The target is an XRE family transcriptional regulator from Hyphomicrobiales.

Target sequence: MTILESDDAIKVYKDRLSNLIDMRPSGTRQRLADALGKHRSFVTQMLSASYATPVPARHLPTIFSVCHFNAQERQSFLEAYRRAHPEKATDIPAGKSTRSINLLVHDLGDKRKNEKFDEALAEFARKMSALCGDDE

Starting nanobody, numbered sequentially along its chain: EVQLVESGGGLVQAGGSLRLSCAASGFTLSDYESTWYRQAPGKEREWVAAIDDDGETDYADSVKGRFTISRDNSKNTVYLQMNSLKPEDTAVYYCNVFADVDSNKDEQYWGQGTQVTVSS

The two are predicted to dock like this:
């Protein structure tokens, strides 16, 4: 009889998550840390298969969004996550409703400058959503 | 130098309570997630509880409702309040932090462990 079956399931989903994120461009772990409002070490710790602390379900939407997981990648990860943390799988946000707004912004004349502007605006929107949405 | 020192272990009868402490030095504990693990004789190390830098907590199903993790930032110390103790809780308890204090590489830090023994 194996007493490590939950640890094996944790390793499966954390390895899968780490592999999916590492398929992204260099710097993705830092961008994820910034989006979560955490130190870089939080992301490394979260992805380490030797660290048994569960990935908090509340962070999964941000992970999927920032790391640009497609539907198949999200489903593959969630299958493994649910096996390791069945109680937490019911806590995964169904997805808060999202909406788009269209903003006319000046072209800054440089792709890097435009990208930095877009990142800053996205960060501001995330912070405002958290601030305005924490009424429960 | 980074150090984690656990204390507060001991012998207690079933149904009793203990409070474990993990005092950190060399870094600011509240910048990182702190975790308690335990290891019973002949068993693999088991995750018990965690408290993140925002103060959000999480617990293993086996201890949920009986154990409470907390942190006192002024003392740079994380605690594990253990109530309604059972013989199955007998183990060496370790605190653990994943931090990047001295480099660009993340480091896992462990305390020496503190023994908790619950007699029936």
């Amino acid at each position: 009889m194996t007493i490590l079956e939950s640890d094996d399931a944790i390793k499966v989903y954390k390895d899968r998550l780490s592999n999916l994120i590492d398929m992204r461009p260099s710097g993705t772990r830092q961008r994820l840390a910034d989006a979560l409002g955490k130190h870089r070490s939080f992301v490394t710790q979260m992805l380490s298969a030797s660290y048994a602390t569960p990935v908090p379900a509340r962070h999964l939407p941000t992970i999927f969004s920032v790391c640009h997981f497609n539907a198949q990648e999200r489903q593959s990860f969630l299958e493994a996550y649910r096996r390791a943390h069945p109680e937490k799988a019911t806590d995964i946000p169904a997805g808060k409703s999202t909406r788009s707004i269209n903003l006319l912004v000046h072209d800054l004349g440089d792709k890097r400058k435009n990208e930095k502007f877009d990142e800053a605006l996205a960060e501001f929107a995330r912070k405002m959503s958290a601030l305005c949405g924490d009424d429960e | 130098e980074v150090q984690l020192v656990e204390s507060g272990g001991g012998l207690v009868q079933a149904g009793g309570s203990l409070r474990l402490s993990c005092a950190a030095s060399g870094f600011t504990l509240s910048d990182y997630e702190s975790t308690w693990y335990r290891q019973a004789p002949g068993k693999e190390r088991e995750w018990v509880a965690a408290i993140d830098d925002d103060g959000e907590t999480d617990y293993a199903d086996s201890v949920k409702g009986r154990f409470t993790i907390s942190r006192d930032n002024s003392k740079n110390t994380v605690y594990l309040q253990m109530n309604s103790l059972k013989p199955e809780d007998t183990a060496v308890y370790y605190c653990n932090v994943f931090a990047d204090v001295d480099s660009n590489k993340d480091e896992q830090y462990w305390g020496q462990g503190t023994q908790v023994t619950v007699s029936s």

All structures here are computed, so every effect on binding is a prediction rather than a measurement.

## Round 1: Tyr32Gln

Tyr32Gln, in the binder's CDR1 loop, is predicted to disfavor complex formation. Neither the starting nanobody nor this variant settles into a reliable position on the target, so there are no contacts to explain the loss. The starting design remains the template, the design on which the next change is made.

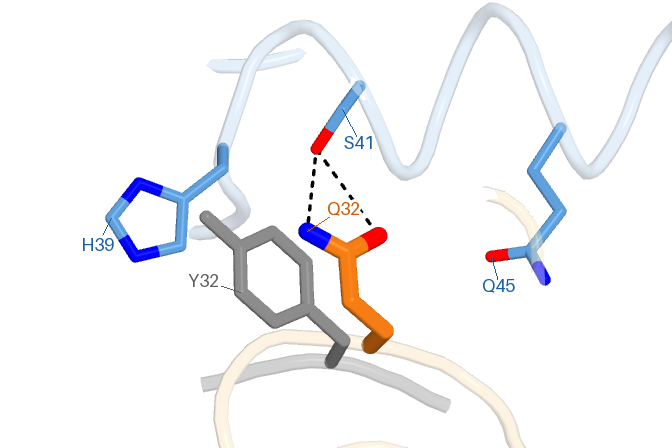
Tyr32Gln, with the old side chain in gray, the new one in orange, and target residues His39, Ser41 and Gln45 in blue. The close-ups each come from a single predicted structure, whose polar contacts are dashed; only those that persist from model to model count as bonds in the text.

## Round 2: Asp106Ser

After Asp106Ser in CDR3, the binder is expected to hold the target about as tightly as the template does. Its placement is still uncertain, so the tie says little about what this position needs. The change is not kept.

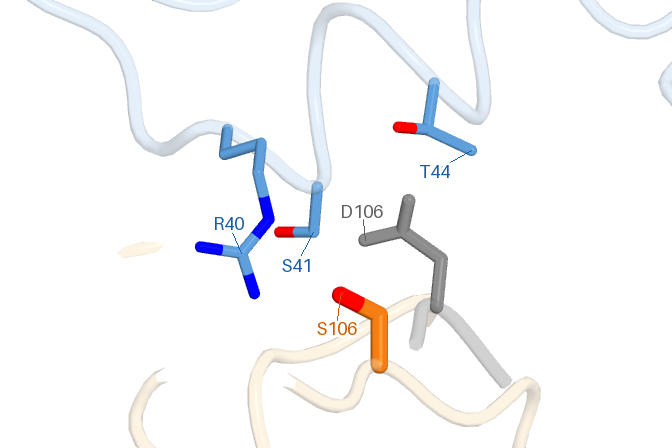
Asp106Ser, shown with target residues Arg40, Ser41 and Thr44.

## Round 3: Glu33Trp/Gln108Pro

The Glu33Trp/Gln108Pro variant gains a great deal of predicted affinity, and a well-defined complex appears. In CDR1, Trp33 lies against the target's Phe42, Gln45, Met46, Thr53 and Pro56. In CDR3, Pro108 rests on the target's Tyr51.

A broad indole ring plausibly suits that largely nonpolar patch better than a charged glutamate, and proline often sits well against an aromatic ring. Because the changes arrive together, neither can take the credit alone. Both go into the new template.

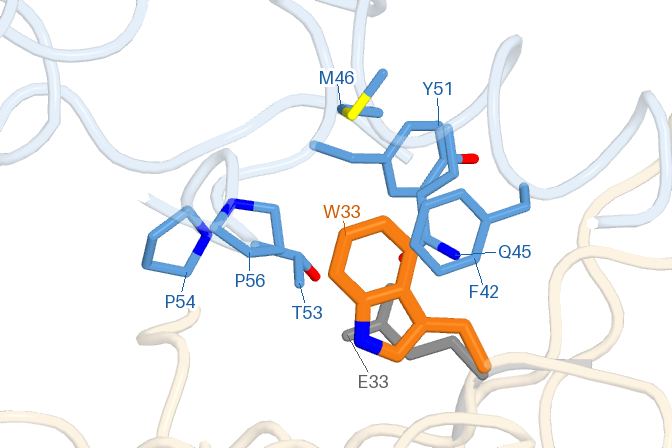
Glu33Trp, with target residues including Phe42, Gln45, Met46, Thr53 and Pro56.

## Round 4: Asp106Gly

Asp106Gly is predicted to strongly disfavor complex formation. In the template, the binder's Asp106 now forms a salt bridge with target Arg40, sits against Ser41 and Thr44 on the same helix, and hydrogen-bonds to that threonine. Glycine only grazes Thr44.

The loss probably comes from leaving this stretch of helix uncovered, and glycine may also loosen CDR3. New contacts elsewhere, such as binder Asp52 against target Phe42, do not make up for it. The template stands.

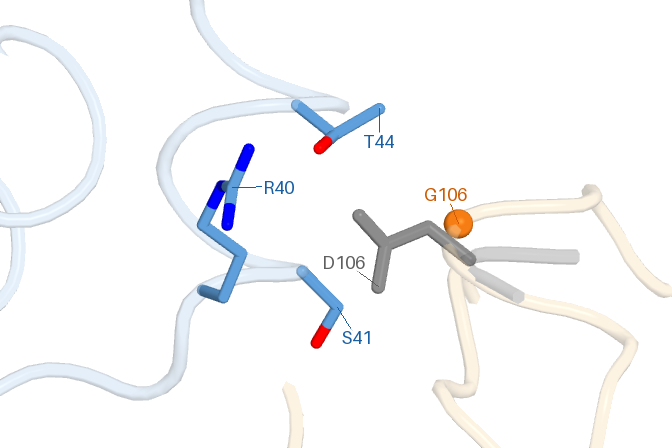
Asp106Gly, shown with the target's Arg40, Ser41 and Thr44.

## Round 5: Tyr32Gln/Asp54Ser

After Tyr32Gln/Asp54Ser, the modeled binder holds on far more loosely than the template does. Beforehand, its Tyr32 leans on target His39, and its Asp54, in CDR2, pairs with the positive charge of target Lys38. Afterward, the binder can no longer be placed with confidence.

Giving up an aromatic contact and a salt bridge at once could explain this, although the round cannot separate their costs. Both changes are dropped.

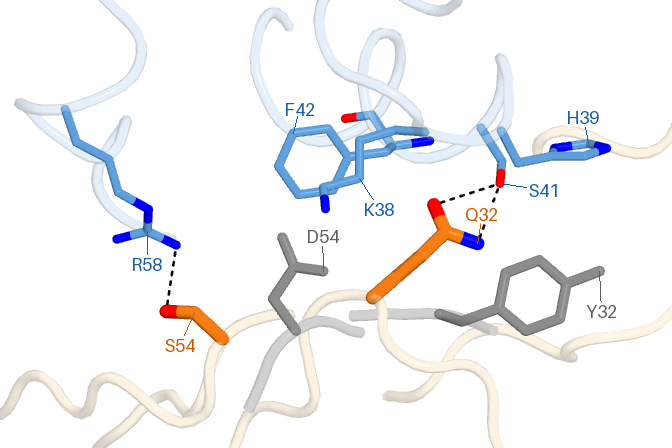
Tyr32Gln/Asp54Ser, with target residues Lys38, His39, Ser41, Phe42 and Arg58.

## Round 6: Tyr32Gln

Made alone on the current template, the Tyr32Gln variant loses much of its predicted affinity. Glutamine trades the ring's contact with target His39 for a hydrogen bond to target Ser41. Meanwhile, binder Phe98 loses its backbone hydrogen bond to that serine, binder Trp33 leaves target Gln45, and binder Trp47 leaves target Thr53.

The tyrosine may therefore help seat the surrounding interface, a job that a new hydrogen bond does not replace. Tyr32 stays.

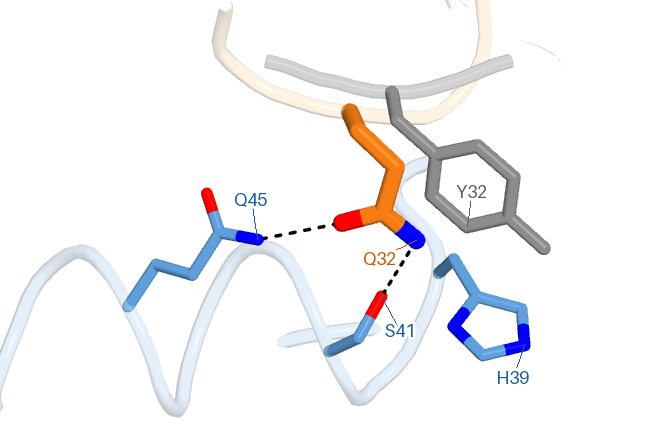
Tyr32Gln, shown with the target's His39, Ser41 and Gln45.

## Round 7: Asn104Ser

Asn104Ser is predicted to leave complex formation essentially unaffected. Neither side chain makes a lasting contact with the target from this CDR3 position, which probably explains why swapping one small polar residue for another matters so little. The template keeps Asn104.

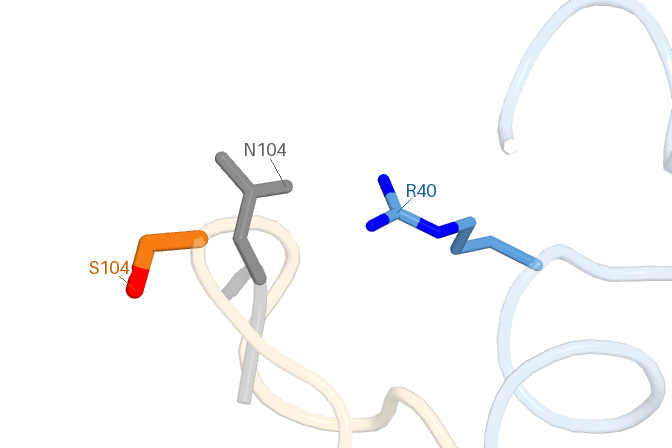
Asn104Ser, shown with target residue Arg40.

## Round 8: Glu56Tyr

After Glu56Tyr in CDR2, the binder is expected to grip the target more tightly than the template does. Both the old and the new side chain lie against target Arg58, but the glutamate forms no salt bridge with it despite its opposite charge.

With the partner unchanged, the contacts alone do not explain the gain. One possibility is that tyrosine offers arginine a broader surface, perhaps with a cation–π attraction. Tyr56 joins the template.

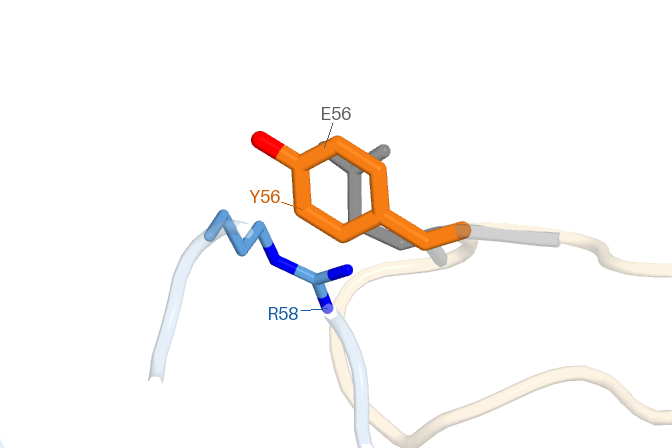
Glu56Tyr, shown with target residue Arg58.

## Round 9: Tyr32Gln

With Tyr56 in place, Tyr32Gln is predicted to strongly disfavor complex formation. Glutamine again gives up target His39 and hydrogen-bonds to target Ser41. Binder Phe98 loses its hold on that serine, and binder Trp33 slips off target Met46.

The binder's Tyr37, Trp47 and Asp52 pick up contacts, but these do not compensate. The repeated loss of the Phe98 backbone bond suggests that glutamine competes for Ser41 or shifts the loops around it. The change is discarded.

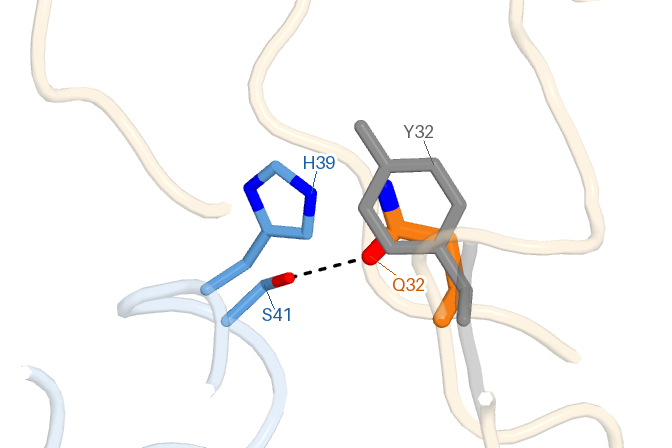
Tyr32Gln, with target residues His39 and Ser41.

## Round 10: Phe98Leu/Asp106Tyr

The Phe98Leu/Asp106Tyr variant suffers a large drop in computed affinity. Leu98 preserves the phenylalanine's contacts with target Ser41, Thr44 and Gln45 but no longer reaches target Tyr51. The binder's Pro108 and Trp110 also stop resting against Tyr51, and its Thr35 parts from target Thr53. Tyr106 touches target Arg40 and Ser41 but loses Thr44, hydrogen bond included.

A disrupted cluster of rings around Tyr51 is a plausible cause, as is a poor fit for the bulky tyrosine at 106. Neither change is tested alone, and neither is kept.

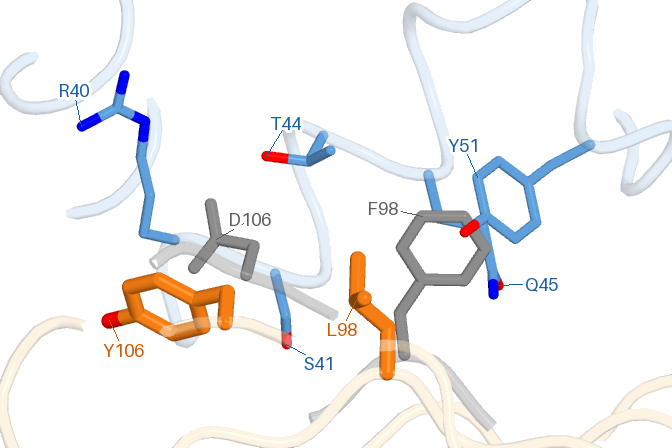
Phe98Leu/Asp106Tyr, with target residues Arg40, Ser41, Thr44, Gln45 and Tyr51.

## Round 11: Asp106Ile

After Asp106Ile, the binder is predicted to hold on more tightly than the template does. Isoleucine covers target Arg40, Ser41 and Thr44, as aspartate does, while giving up the hydrogen bond to Thr44. Nearby, binder Tyr32 gains contact with Ser41, and the side chain of binder Phe98 exchanges Ser41 for target Ser48.

In this template the aspartate already lacks its salt bridge to Arg40, so its charge may contribute little. Taken with the glycine and tyrosine variants, this suggests that a snug fit against the helix matters more than polarity. Ile106 is carried forward.

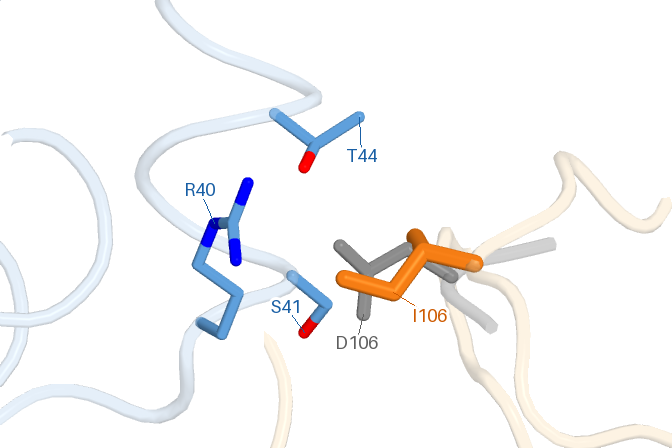
Asp106Ile, shown with the target's Arg40, Ser41 and Thr44.

## Round 12: Asp52Glu

The Asp52Glu variant gains predicted affinity. In CDR2, Asp52 already forms salt bridges with target Lys38 and Arg58. Glutamate keeps them, rests against target Phe42 and adds a hydrogen bond to target His59. The binder's neighboring Asp54 also gains a salt bridge to Arg58.

The extra methylene group seems to give the same charge a better reach into this basic patch. Glu52 becomes part of the template.

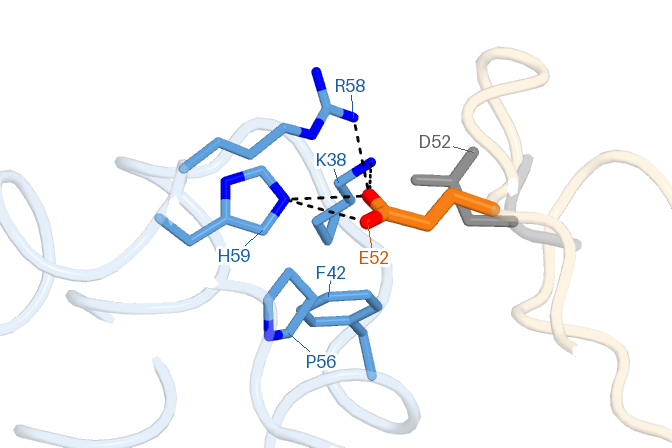
Asp52Glu, with target residues Lys38, Phe42, Pro56, Arg58 and His59.

## Round 13: Trp33Asn

Trp33Asn is expected to weigh heavily against complex formation. Tryptophan spans the target's Phe42, Gln45, Met46, Thr53 and Pro56, whereas asparagine reaches only Phe42. Binder Tyr56 picks up a contact with target Pro56, but the small polar replacement probably leaves too much of the patch bare. Trp33 is retained.

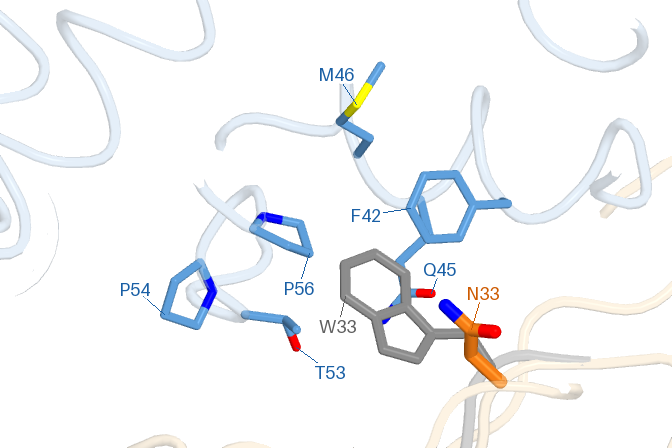
Trp33Asn, with target residues including Phe42, Gln45, Met46, Thr53 and Pro56.

## Round 14: Glu52Leu

After Glu52Leu, the binder's predicted hold is far looser than the template's, and the complex no longer has a dependable arrangement. Leucine could in principle lie against target Phe42, but it cannot reproduce glutamate's salt bridges to target Lys38 and Arg58 or its hydrogen bond to target His59. That points to the carboxylate as the important feature here. The template keeps Glu52.

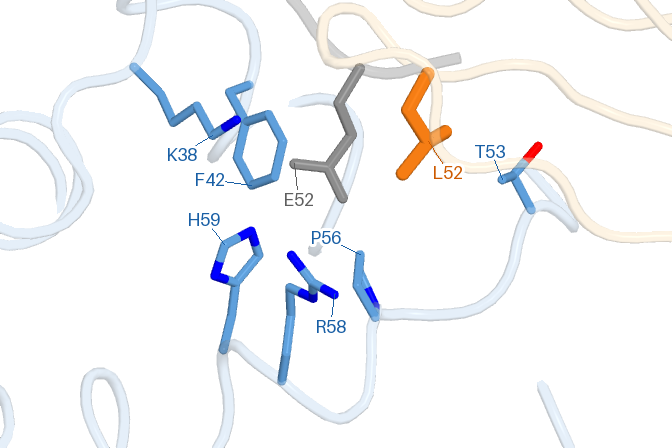
Glu52Leu, with target residues including Lys38, Phe42, Arg58 and His59.

## Round 15: Thr35Ser

The Thr35Ser variant roughly keeps its predicted affinity. At the end of CDR1, threonine sits against target Thr53. Serine hydrogen-bonds to that residue instead, and binder Trp47 gains a hydrogen bond to it as well. The new polar contacts may offset the missing methyl group. With no clear advantage, the change is set aside.

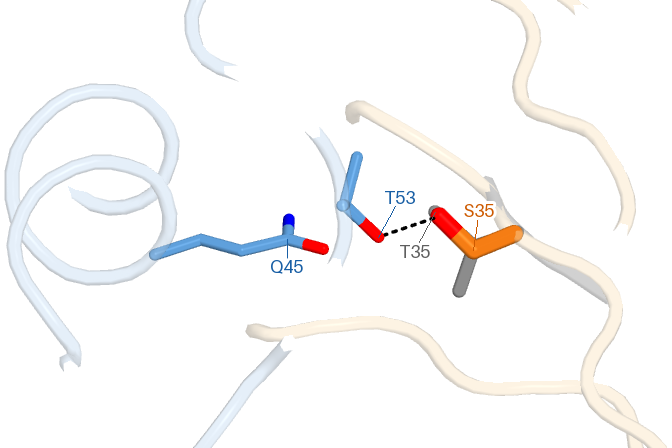
Thr35Ser, shown with target residues Gln45 and Thr53.

## Round 16: Trp33Arg

Trp33Arg is predicted to strongly disfavor complex formation. Arginine still touches target Phe42 and Pro56, and it hydrogen-bonds to target Gln45 and the backbone of target Pro54. However, it loses tryptophan's contacts with the target's Met46 and Thr53.

Alongside the asparagine result, this suggests that length and hydrogen bonds cannot substitute for a wide, rigid, nonpolar face. The template is unchanged.

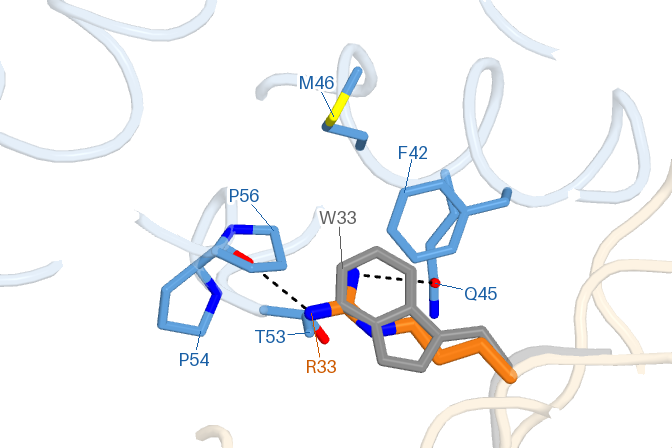
Trp33Arg, with target residues Phe42, Gln45, Met46, Thr53, Pro54 and Pro56.

## What this target wants

The best design is the template from round 12, which carries Glu33Trp/Asp52Glu/Glu56Tyr/Asp106Ile/Gln108Pro. It is predicted to bind far better than the starting nanobody, with a confidently modeled interface.

Final sequence: EVQLVESGGGLVQAGGSLRLSCAASGFTLSDYWSTWYRQAPGKEREWVAAIEDDGYTDYADSVKGRFTISRDNSKNTVYLQMNSLKPEDTAVYYCNVFADVDSNKIEPYWGQGTQVTVSS

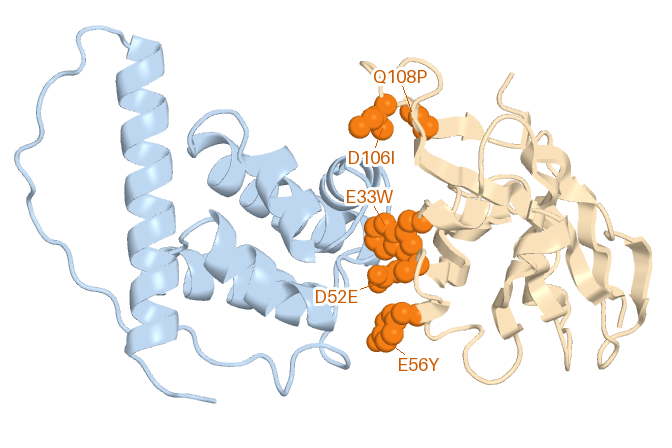
The whole final complex, with the target in pale blue, the binder in pale orange, and side chains that differ from the start as orange spheres.

The predictions favor a large aromatic side chain at binder position 33, where tryptophan covers the target's surface around Phe42, Met46 and Pro56. Beside it, they favor an acidic CDR2: Glu52, Asp53 and Asp54 engage the basic patch formed by target Lys38 and Arg58, with glutamate preferred over aspartate at 52. Charge is not needed throughout that loop, since tyrosine does better than glutamate at 56.

Along the target's stretch from His39 to Gln45, the models favor tyrosine at binder position 32 and a medium-sized, branched nonpolar residue at 106. They also gather the rings of binder Phe98, Pro108 and Trp110 around target Tyr51, though no round isolates their separate contributions. The binder's framework takes part too, with Tyr37 and Trp47 meeting the target loop around Ala52 and Thr53. Binder positions 35 and 104 both tolerate serine.

The predictions argue against small polar or charged residues at 33, glutamine at 32, loss of the acid at 52, glycine at 106, and the pairing of Leu98 with Tyr106. On this target, a new hydrogen bond appears to be poor payment for a well-seated aromatic ring.